The starting design is a 63-residue minibinder that lies against an exposed β-strand of the bacterial tRNA threonylcarbamoyladenosine biosynthesis protein TsaE. All structures and binding outcomes described here are computed predictions, not measurements.

Target sequence: MGEKHDIELATGGEQETREVGERLGRVLQRGDVVLLSGDLGTGKTCLVQGIGRGLECQAPVTSPSFVLMNEYDGRERLFHVDLYRMEDVEELDELGLWDYPEQGILVIEWPERGAELLPGDGLVIELRYGDFDRQRRLRFLPRGPRGAALVEALGVA

Starting binder sequence: PIVTVKGDRLRIELTKEEFAVLSRYLTANRGRQPVQTDEGLKPFRPLKVGYEPYRIILYGIQL

A model of the two together, with the target as the first chain:
Amino acid sequence: MGEKHDIELATGGEQETREVGERLGRVLQRGDVVLLSGDLGTGKTCLVQGIGRGLECQAPVTSPSFVLMNEYDGRERLFHVDLYRMEDVEELDELGLWDYPEQGILVIEWPERGAELLPGDGLVIELRYGDFDRQRRLRFLPRGPRGAALVEALGVA
Amino acid sequence: PIVTVKGDRLRIELTKEEFAVLSRYLTANRGRQPVQTDEGLKPFRPLKVGYEPYRIILYGIQL
């Protein structure tokens, strides 16, 4: 099994995207950070719903609407952050974002709005529309040994 | 609902029914609420929601 840093796969719809998330959720560990970038409708929240299923979270994952973060109990704690609605950088500072990996698994949608630099190991996933209706493309960009281990565990390498 | 205040941090424990009502209100009002404090009416910014088996916890910060 060779080590790969940048790999891509395609999904044929929301269920397949959720299934990828479920596989990821089964291998995520406390301390892991996942950054999800992509335009509206590319399936970021679908992927996080899958992660929640893989972690056996006790409530369904939904997009945060009036807060930046939703927190769920599962095999590990899941901290789901969505920066789409962030109005200013002070909101991010008040959240204390980078303290959360010590307590569980941190997943951030729209990291380019102020959280795109991983302080250490992690995984960046870029989601795009594919060539066909409902098709999505997921590009996995591991950072550090932990990121590489996550990609390897997913079996996309 | 049970409200705990520590410094500028607010913690509101809610039933599912209480959260359903409050979340619709907060969504309609763009996530901001004034909160009565000992020093008068203060703005409040919701920061995160914690989902627990028997309760929902809303955390926020007093502006």

The binder's fourth strand pairs with the target through backbone hydrogen bonds, from Leu47, Val49 and Tyr51 to target Leu68, Met69 and Glu71. Beside this seam, binder Phe19, Ser23 and Leu26 of the first helix join Pro46 and Val49 around the ring of target Phe66. Binder Arg32, Arg45 and Lys48 form salt bridges with target Glu87, Glu91 and Glu71, respectively.

Every mutation is made in the binder, and each mutant is compared with its parent, the best design up to that point.

## Glutamate in place of Thr27

Predicted affinity with glutamate in place of Thr27 is sharply reduced. The parent's threonine, on the first helix, hydrogen-bonds to target Ser65, whereas the mutant cannot be placed on the target with confidence. A longer, charged side chain may be hard for this parent to accommodate, and threonine stays.

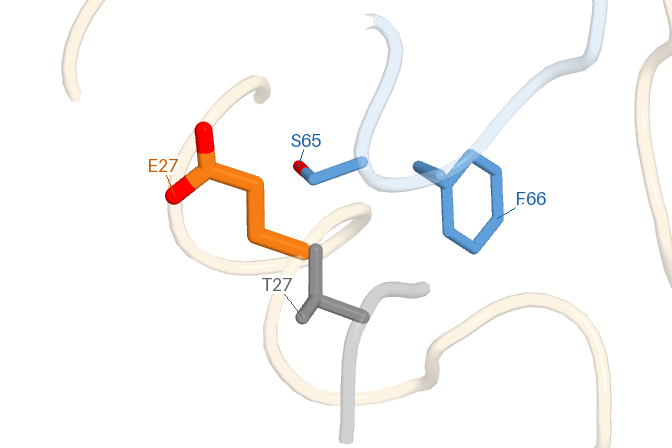
Glutamate (orange) in place of binder Thr27 (gray), with target Ser65 and Phe66 in blue. Each close-up shows one of several predicted models, with close polar atoms joined by dashes; a bond that most other predictions lack is treated as absent in the text.

## Glutamine in place of Tyr51

Glutamine in place of Tyr51 is computed to be highly unfavorable for binding. The tyrosine rests against target Ala59, Asn70 and Tyr72 while its backbone pairs with Glu71. The mutant has no reliable binding pose. Glutamine could offer the same backbone bonding, so the likelier loss is the broad aromatic side chain.

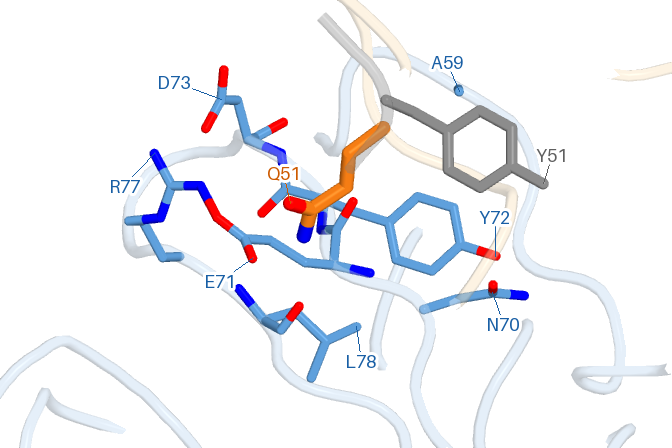
Glutamine in place of Tyr51, laid onto the parent's pose, with target residues including Ala59, Asn70, Glu71 and Tyr72.

## Phenylalanine in place of Tyr51

Phenylalanine in place of Tyr51 is expected to leave the binder holding the target less tightly. Only the hydroxyl is removed from the ring that meets target Ala59, Asn70 and Tyr72, yet the pose becomes uncertain. A ring alone seems insufficient, although the parent's contacts reveal no specific role for the hydroxyl.

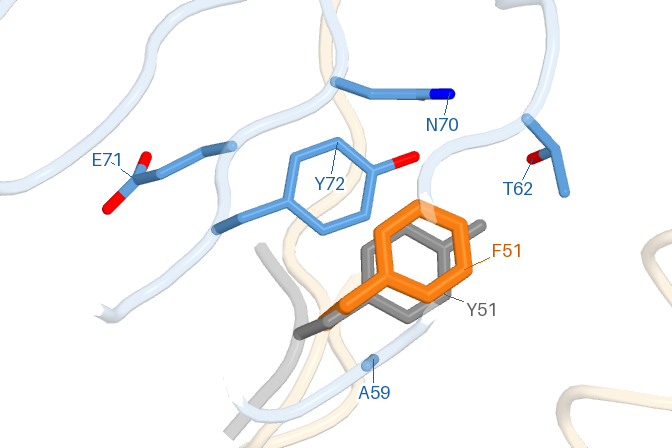
Phenylalanine in place of Tyr51, near target Ala59, Asn70 and Tyr72.

## Phenylalanine in place of Lys48

Introducing phenylalanine in place of Lys48 greatly lowers modelled affinity. From the pairing strand, the lysine lies against target Met69, forms a salt bridge with Glu71 and hydrogen-bonds to Tyr100. Phenylalanine can supply neither polar interaction, which may explain why no dependable complex emerges. The starting design remains the parent.

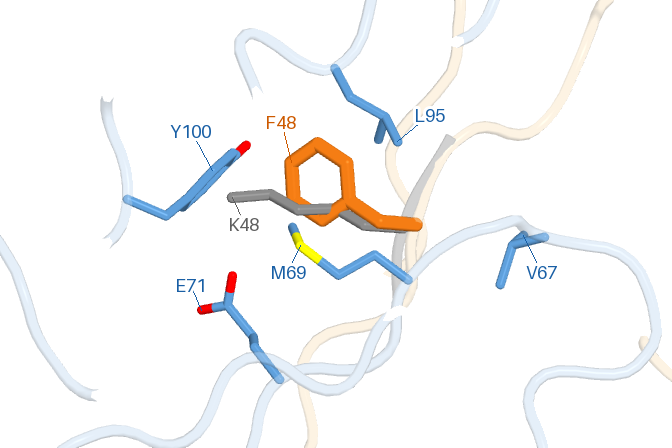
Phenylalanine in place of Lys48, near target Met69, Glu71 and Tyr100.

## Lysine in place of Gly50

Lysine in place of Gly50, compared with the parent, is predicted to enhance affinity greatly. The glycine, on the pairing strand, only grazes target Glu71. Lysine lies along that residue and forms salt bridges with both Glu71 and Asp73, plausibly reinforcing the backbone pairing with complementary charge.

There are apparent costs. The lysine approaches the positive target Arg77, binder Glu52 now sits near the negative target Asp73, and binder Arg32 and Arg45 lose their salt bridges. The new interactions seem to outweigh these, and the Lys50 mutant becomes the parent.

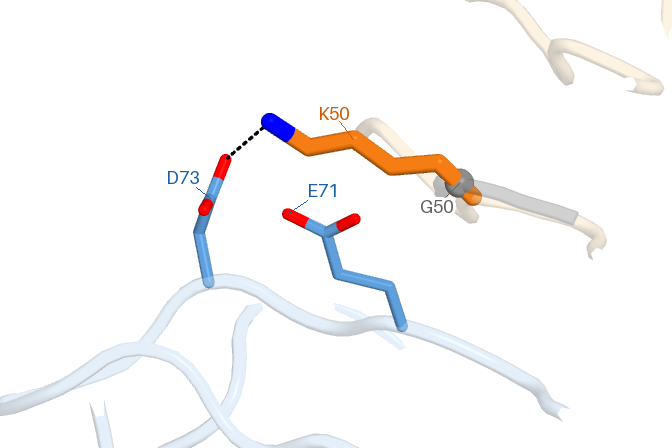
Lysine in place of Gly50, with target Glu71 and Asp73.

## Glutamate in place of Thr27, with Lys50

Computed affinity with glutamate in place of Thr27 is now essentially unchanged. In this parent the threonine scarcely reaches target Ser65 and Phe66, while glutamate contacts both and hydrogen-bonds to the serine. Firmer anchoring by Lys50 may make the previously damaging mutation tolerable, but it is not carried forward.

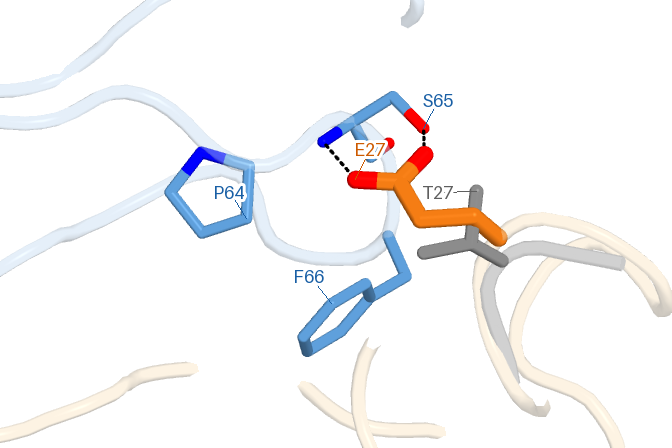
Glutamate in place of Thr27, with target Pro64, Ser65 and Phe66.

## Alanine in place of Leu26

Alanine in place of Leu26 is predicted to be about neutral for binding. The smaller helix residue still touches target Phe66. Binder Leu22 comes into contact with that ring as Val49 loses it, and binder Lys48 settles against target Tyr100. Such repacking may offset the missing bulk. The parent keeps leucine.

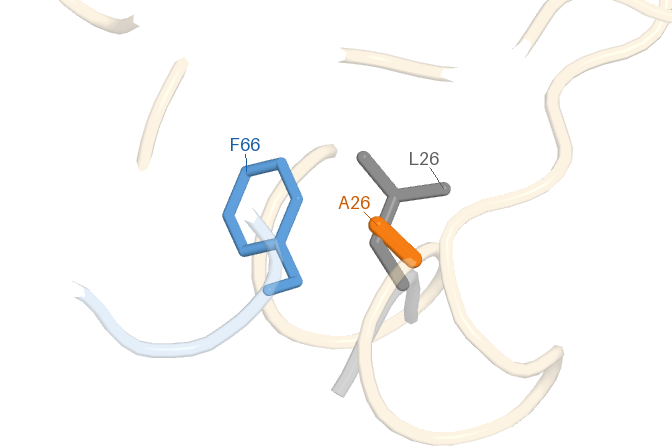
Alanine in place of Leu26, beside target Phe66.

## Isoleucine in place of Val49

Isoleucine in place of Val49 is expected to leave binding about as tight as before. Both residues nestle against target Phe66 and Val67 and make backbone hydrogen bonds with Met69 and Glu71. Both are also β-branched and nonpolar, and the extra carbon appears to fit without adding anything. Valine stays.

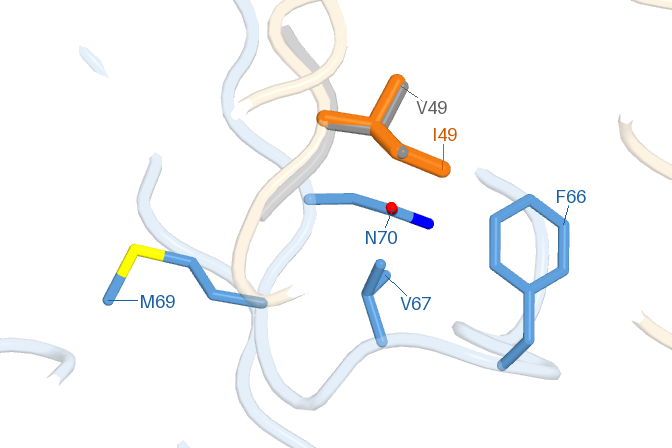
Isoleucine in place of Val49, with target Phe66, Val67, Met69 and Asn70.

## Valine in place of Arg30

Introducing valine in place of Arg30 keeps modelled affinity roughly level. This loop arginine lies near the similarly charged target Arg85, whereas valine makes no consistent contact. Removing the apparent repulsion brings no clear gain, perhaps because it is weak in a mobile loop, and the mutation is not kept.

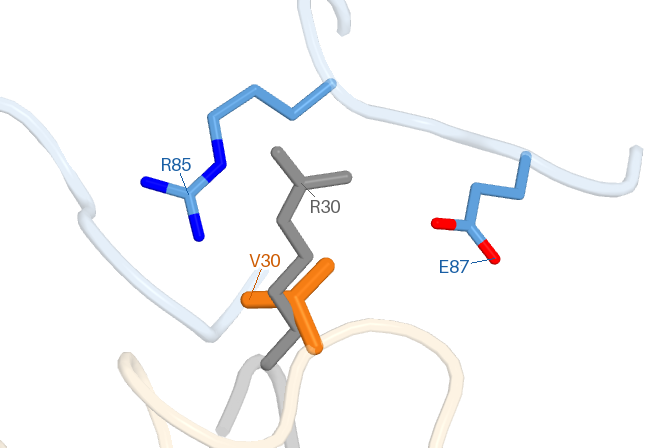
Valine in place of Arg30, with target Arg85 and Glu87.

## Threonine in place of Val49

Threonine in place of Val49, compared with the parent, is predicted to reduce affinity. The backbone bonds to target Met69 and Glu71 survive, but the packing against Phe66 and Val67 disappears. Threonine has nearly the shape of valine, with a hydroxyl replacing a methyl, so the comparison suggests that this site needs a nonpolar surface.

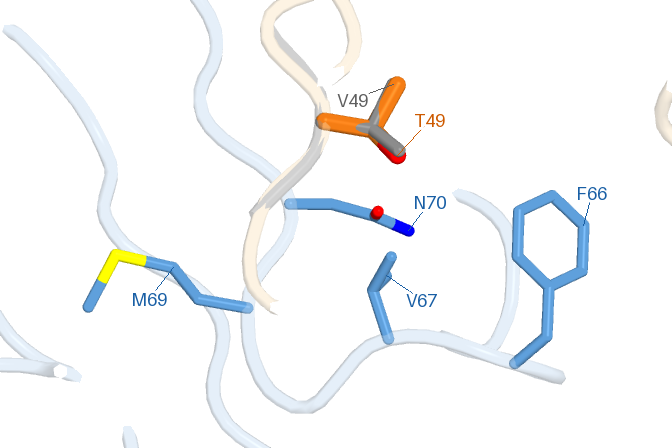
Threonine in place of Val49, with target Phe66, Val67, Met69 and Asn70.

## Asparagine in place of Leu58

Predicted affinity with asparagine in place of Leu58 falls steeply. The leucine, on the fifth strand, has only marginal contact with target Phe66 and Val67, yet the mutant lacks a trustworthy pose. Direct contacts do not explain this. The leucine may support the binder's own fold in a way that a polar residue cannot.

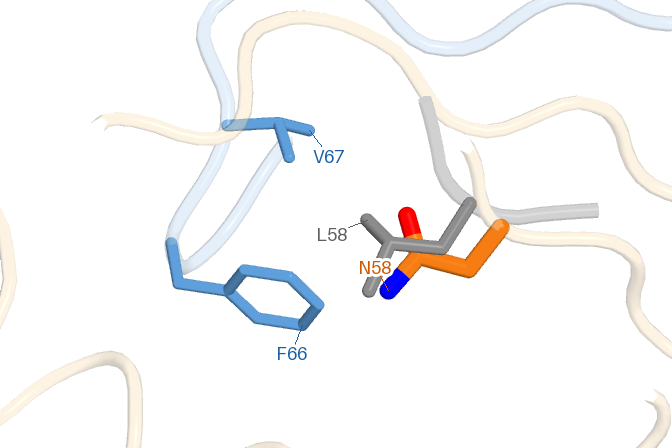
Asparagine in place of Leu58, with target Phe66 and Val67.

## Alanine in place of Tyr51

Alanine in place of Tyr51 is computed to be unfavorable for binding. Alanine retains the backbone pairing with target Glu71 and still touches Tyr72, but no longer reaches Asn70. Elsewhere, binder Ile61 loses contact with target Glu94, and binder Lys50 is no longer close to target Arg77. The lost packing presumably outweighs any relief from repulsion.

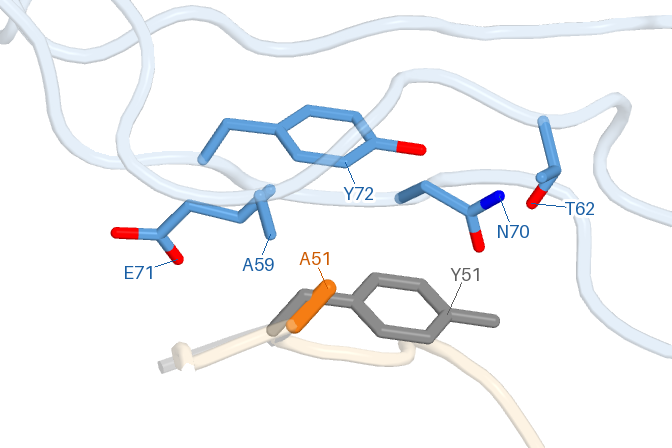
Alanine in place of Tyr51, near target Asn70, Glu71 and Tyr72.

## Valine in place of Thr27

Valine in place of Thr27 is expected to leave the binder holding the target about as tightly. Valine turns threonine's glancing approach to target Phe66 into a packing contact, and binder Lys48 gains one with target Tyr100. The added nonpolar contact seems to count for little, and the parent is unchanged.

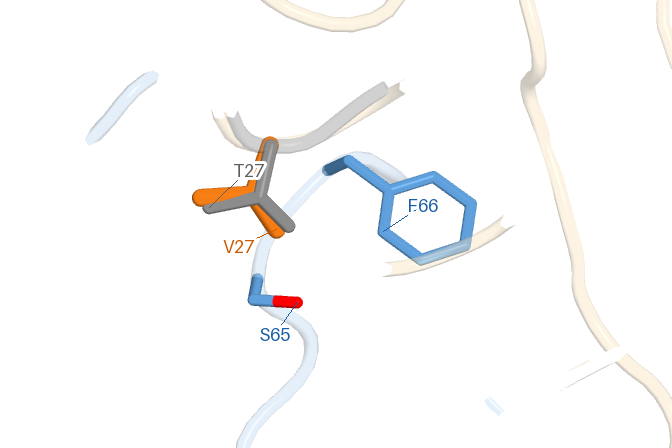
Valine in place of Thr27, beside target Ser65 and Phe66.

## Leucine in place of Pro53

Introducing leucine in place of Pro53 lowers modelled affinity severely. The proline sits in the loop just beyond the pairing strand and leans on target Gln58. With leucine, no well-defined bound arrangement is found. Proline restricts the backbone, so its loss may disturb the shape of the loop as well as that contact.

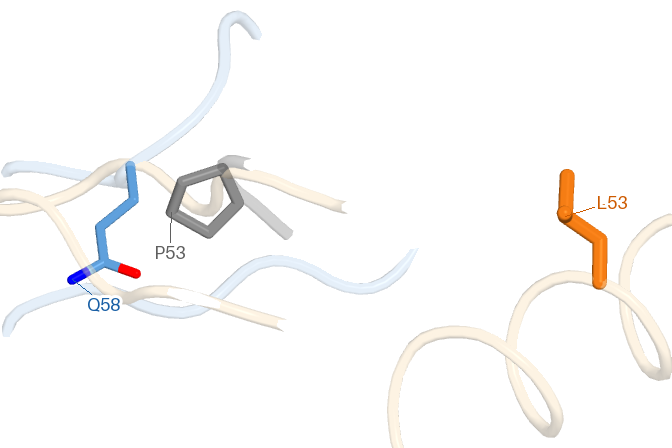
Leucine in place of Pro53, laid onto the parent's pose, with target Gln58.

## Serine in place of Thr27

Serine in place of Thr27, compared with the parent, is predicted to roughly preserve affinity. The new side chain hydrogen-bonds to target Ser65, which the threonine only brushes. Such a bond may do little more than replace one to water, and serine is not adopted.

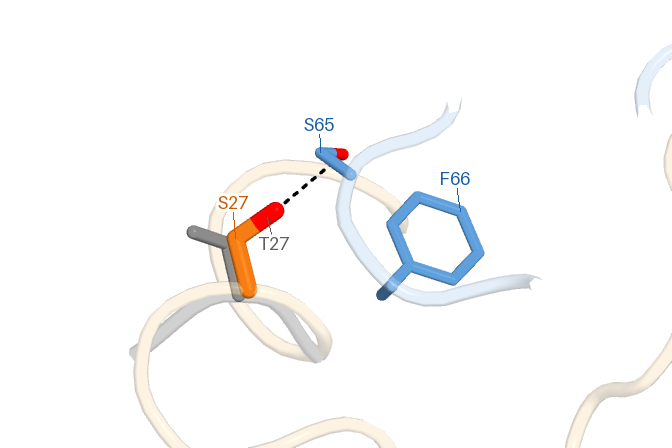
Serine in place of Thr27, beside target Ser65 and Phe66.

## Alanine in place of Pro46

Computed affinity with alanine in place of Pro46 is improved. Either residue lies against target Phe66, so the contacts do not account for the gain. Proline lacks an amide hydrogen and often fits poorly in strands, and alanine may let the pairing strand take a better shape. This mutant, carrying Ala46 and Lys50, becomes the parent.

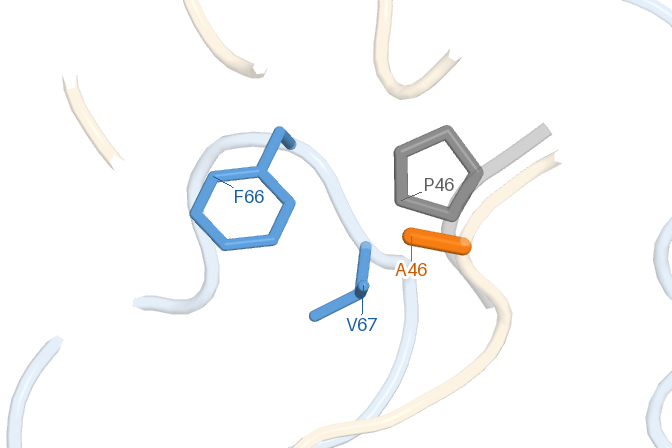
Alanine in place of Pro46, with target Phe66 and Val67.

## Tyrosine in place of Gly31

Tyrosine in place of Gly31 is predicted to be unfavorable for binding. The loop glycine hardly meets target Phe66, and the much larger tyrosine finds no lasting contact with the target. The loop may depend on backbone angles that glycine adopts more easily. Glycine is retained.

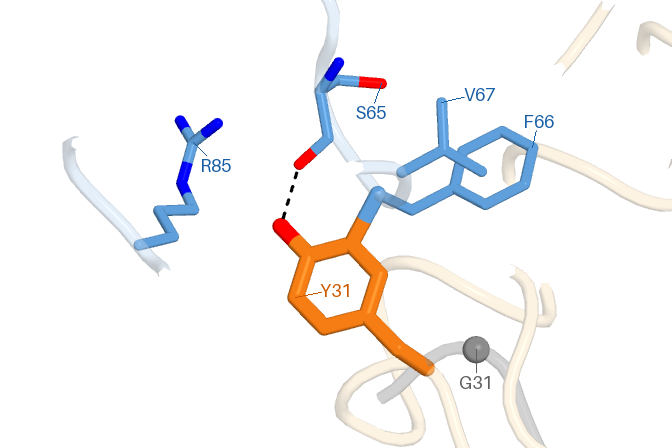
Tyrosine in place of Gly31, with target Ser65, Phe66, Val67 and Arg85.

## Glutamate in place of Thr27, with Ala46 and Lys50

In this parent, glutamate in place of Thr27 is expected to make binding tighter. The threonine is barely within reach of target Ser65 and Phe66, while glutamate hydrogen-bonds to the serine. Binder Arg45 gains a hydrogen bond to the backbone of target Phe66, and binder Ala46 ceases to pack against that residue.

Glutamate also bonds to target Ser65 with Lys50 alone, without a clear gain, so that bond is unlikely to be the whole explanation. Ala46 may permit a useful local adjustment. The mutation is kept.

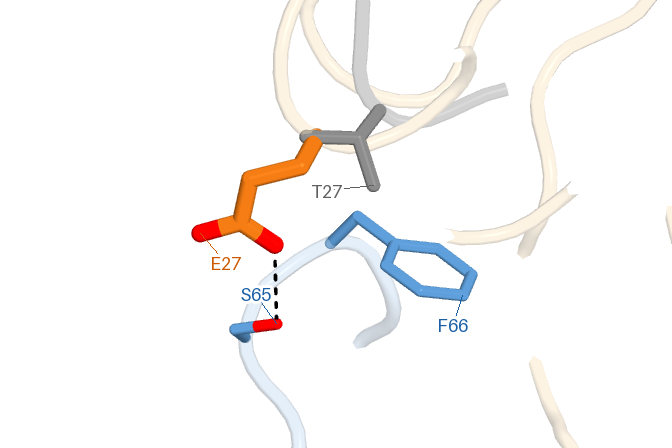
Glutamate in place of Thr27, with target Ser65 and Phe66.

## The resulting design and what the target favors

The best design of the series carries Glu27, Ala46 and Lys50. It is predicted to bind far better than the starting design, and its interface is modelled with confidence.

Final binder sequence: PIVTVKGDRLRIELTKEEFAVLSRYLEANRGRQPVQTDEGLKPFRALKVKYEPYRIILYGIQL

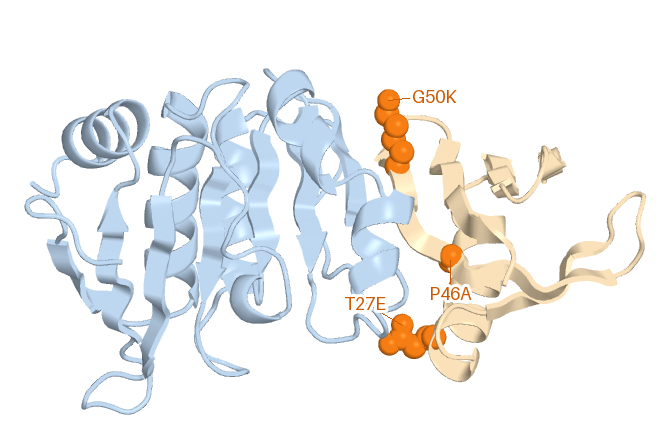
The whole final complex, with the target in pale blue, the binder in pale orange and the side chains that differ from the start as orange spheres.

The predictions favor a binder that pairs a strand, through positions 47, 49 and 51, with target Leu68, Met69 and Glu71, and matches its side chains to the surface alongside. Lysines at binder positions 48 and 50 complement the acidic patch of target Glu71 and Asp73, with Lys50 giving the largest predicted gain. Position 49 needs a nonpolar residue, valine or isoleucine, against target Phe66 and Val67. Tyrosine outperforms every replacement tried at 51, and alanine is preferred to proline at 46.

The binder helix covering target Phe66 is more permissive once Lys50 is present, accepting alanine at 26 and several side chains at 27. Glutamate at 27 is harmful, neutral or helpful according to the parent, and is favored here only alongside both Ala46 and Lys50. In the final model, binder Arg30 and Arg32 form salt bridges with target Glu87, and binder Arg45 with target Glu91, though no mutant shows these to be essential.

The predictions argue against a polar residue at binder position 49, phenylalanine at 48 and tyrosine at 31. They also favor keeping Pro53 and Leu58, which touch little of the target but may hold the binding strand in shape.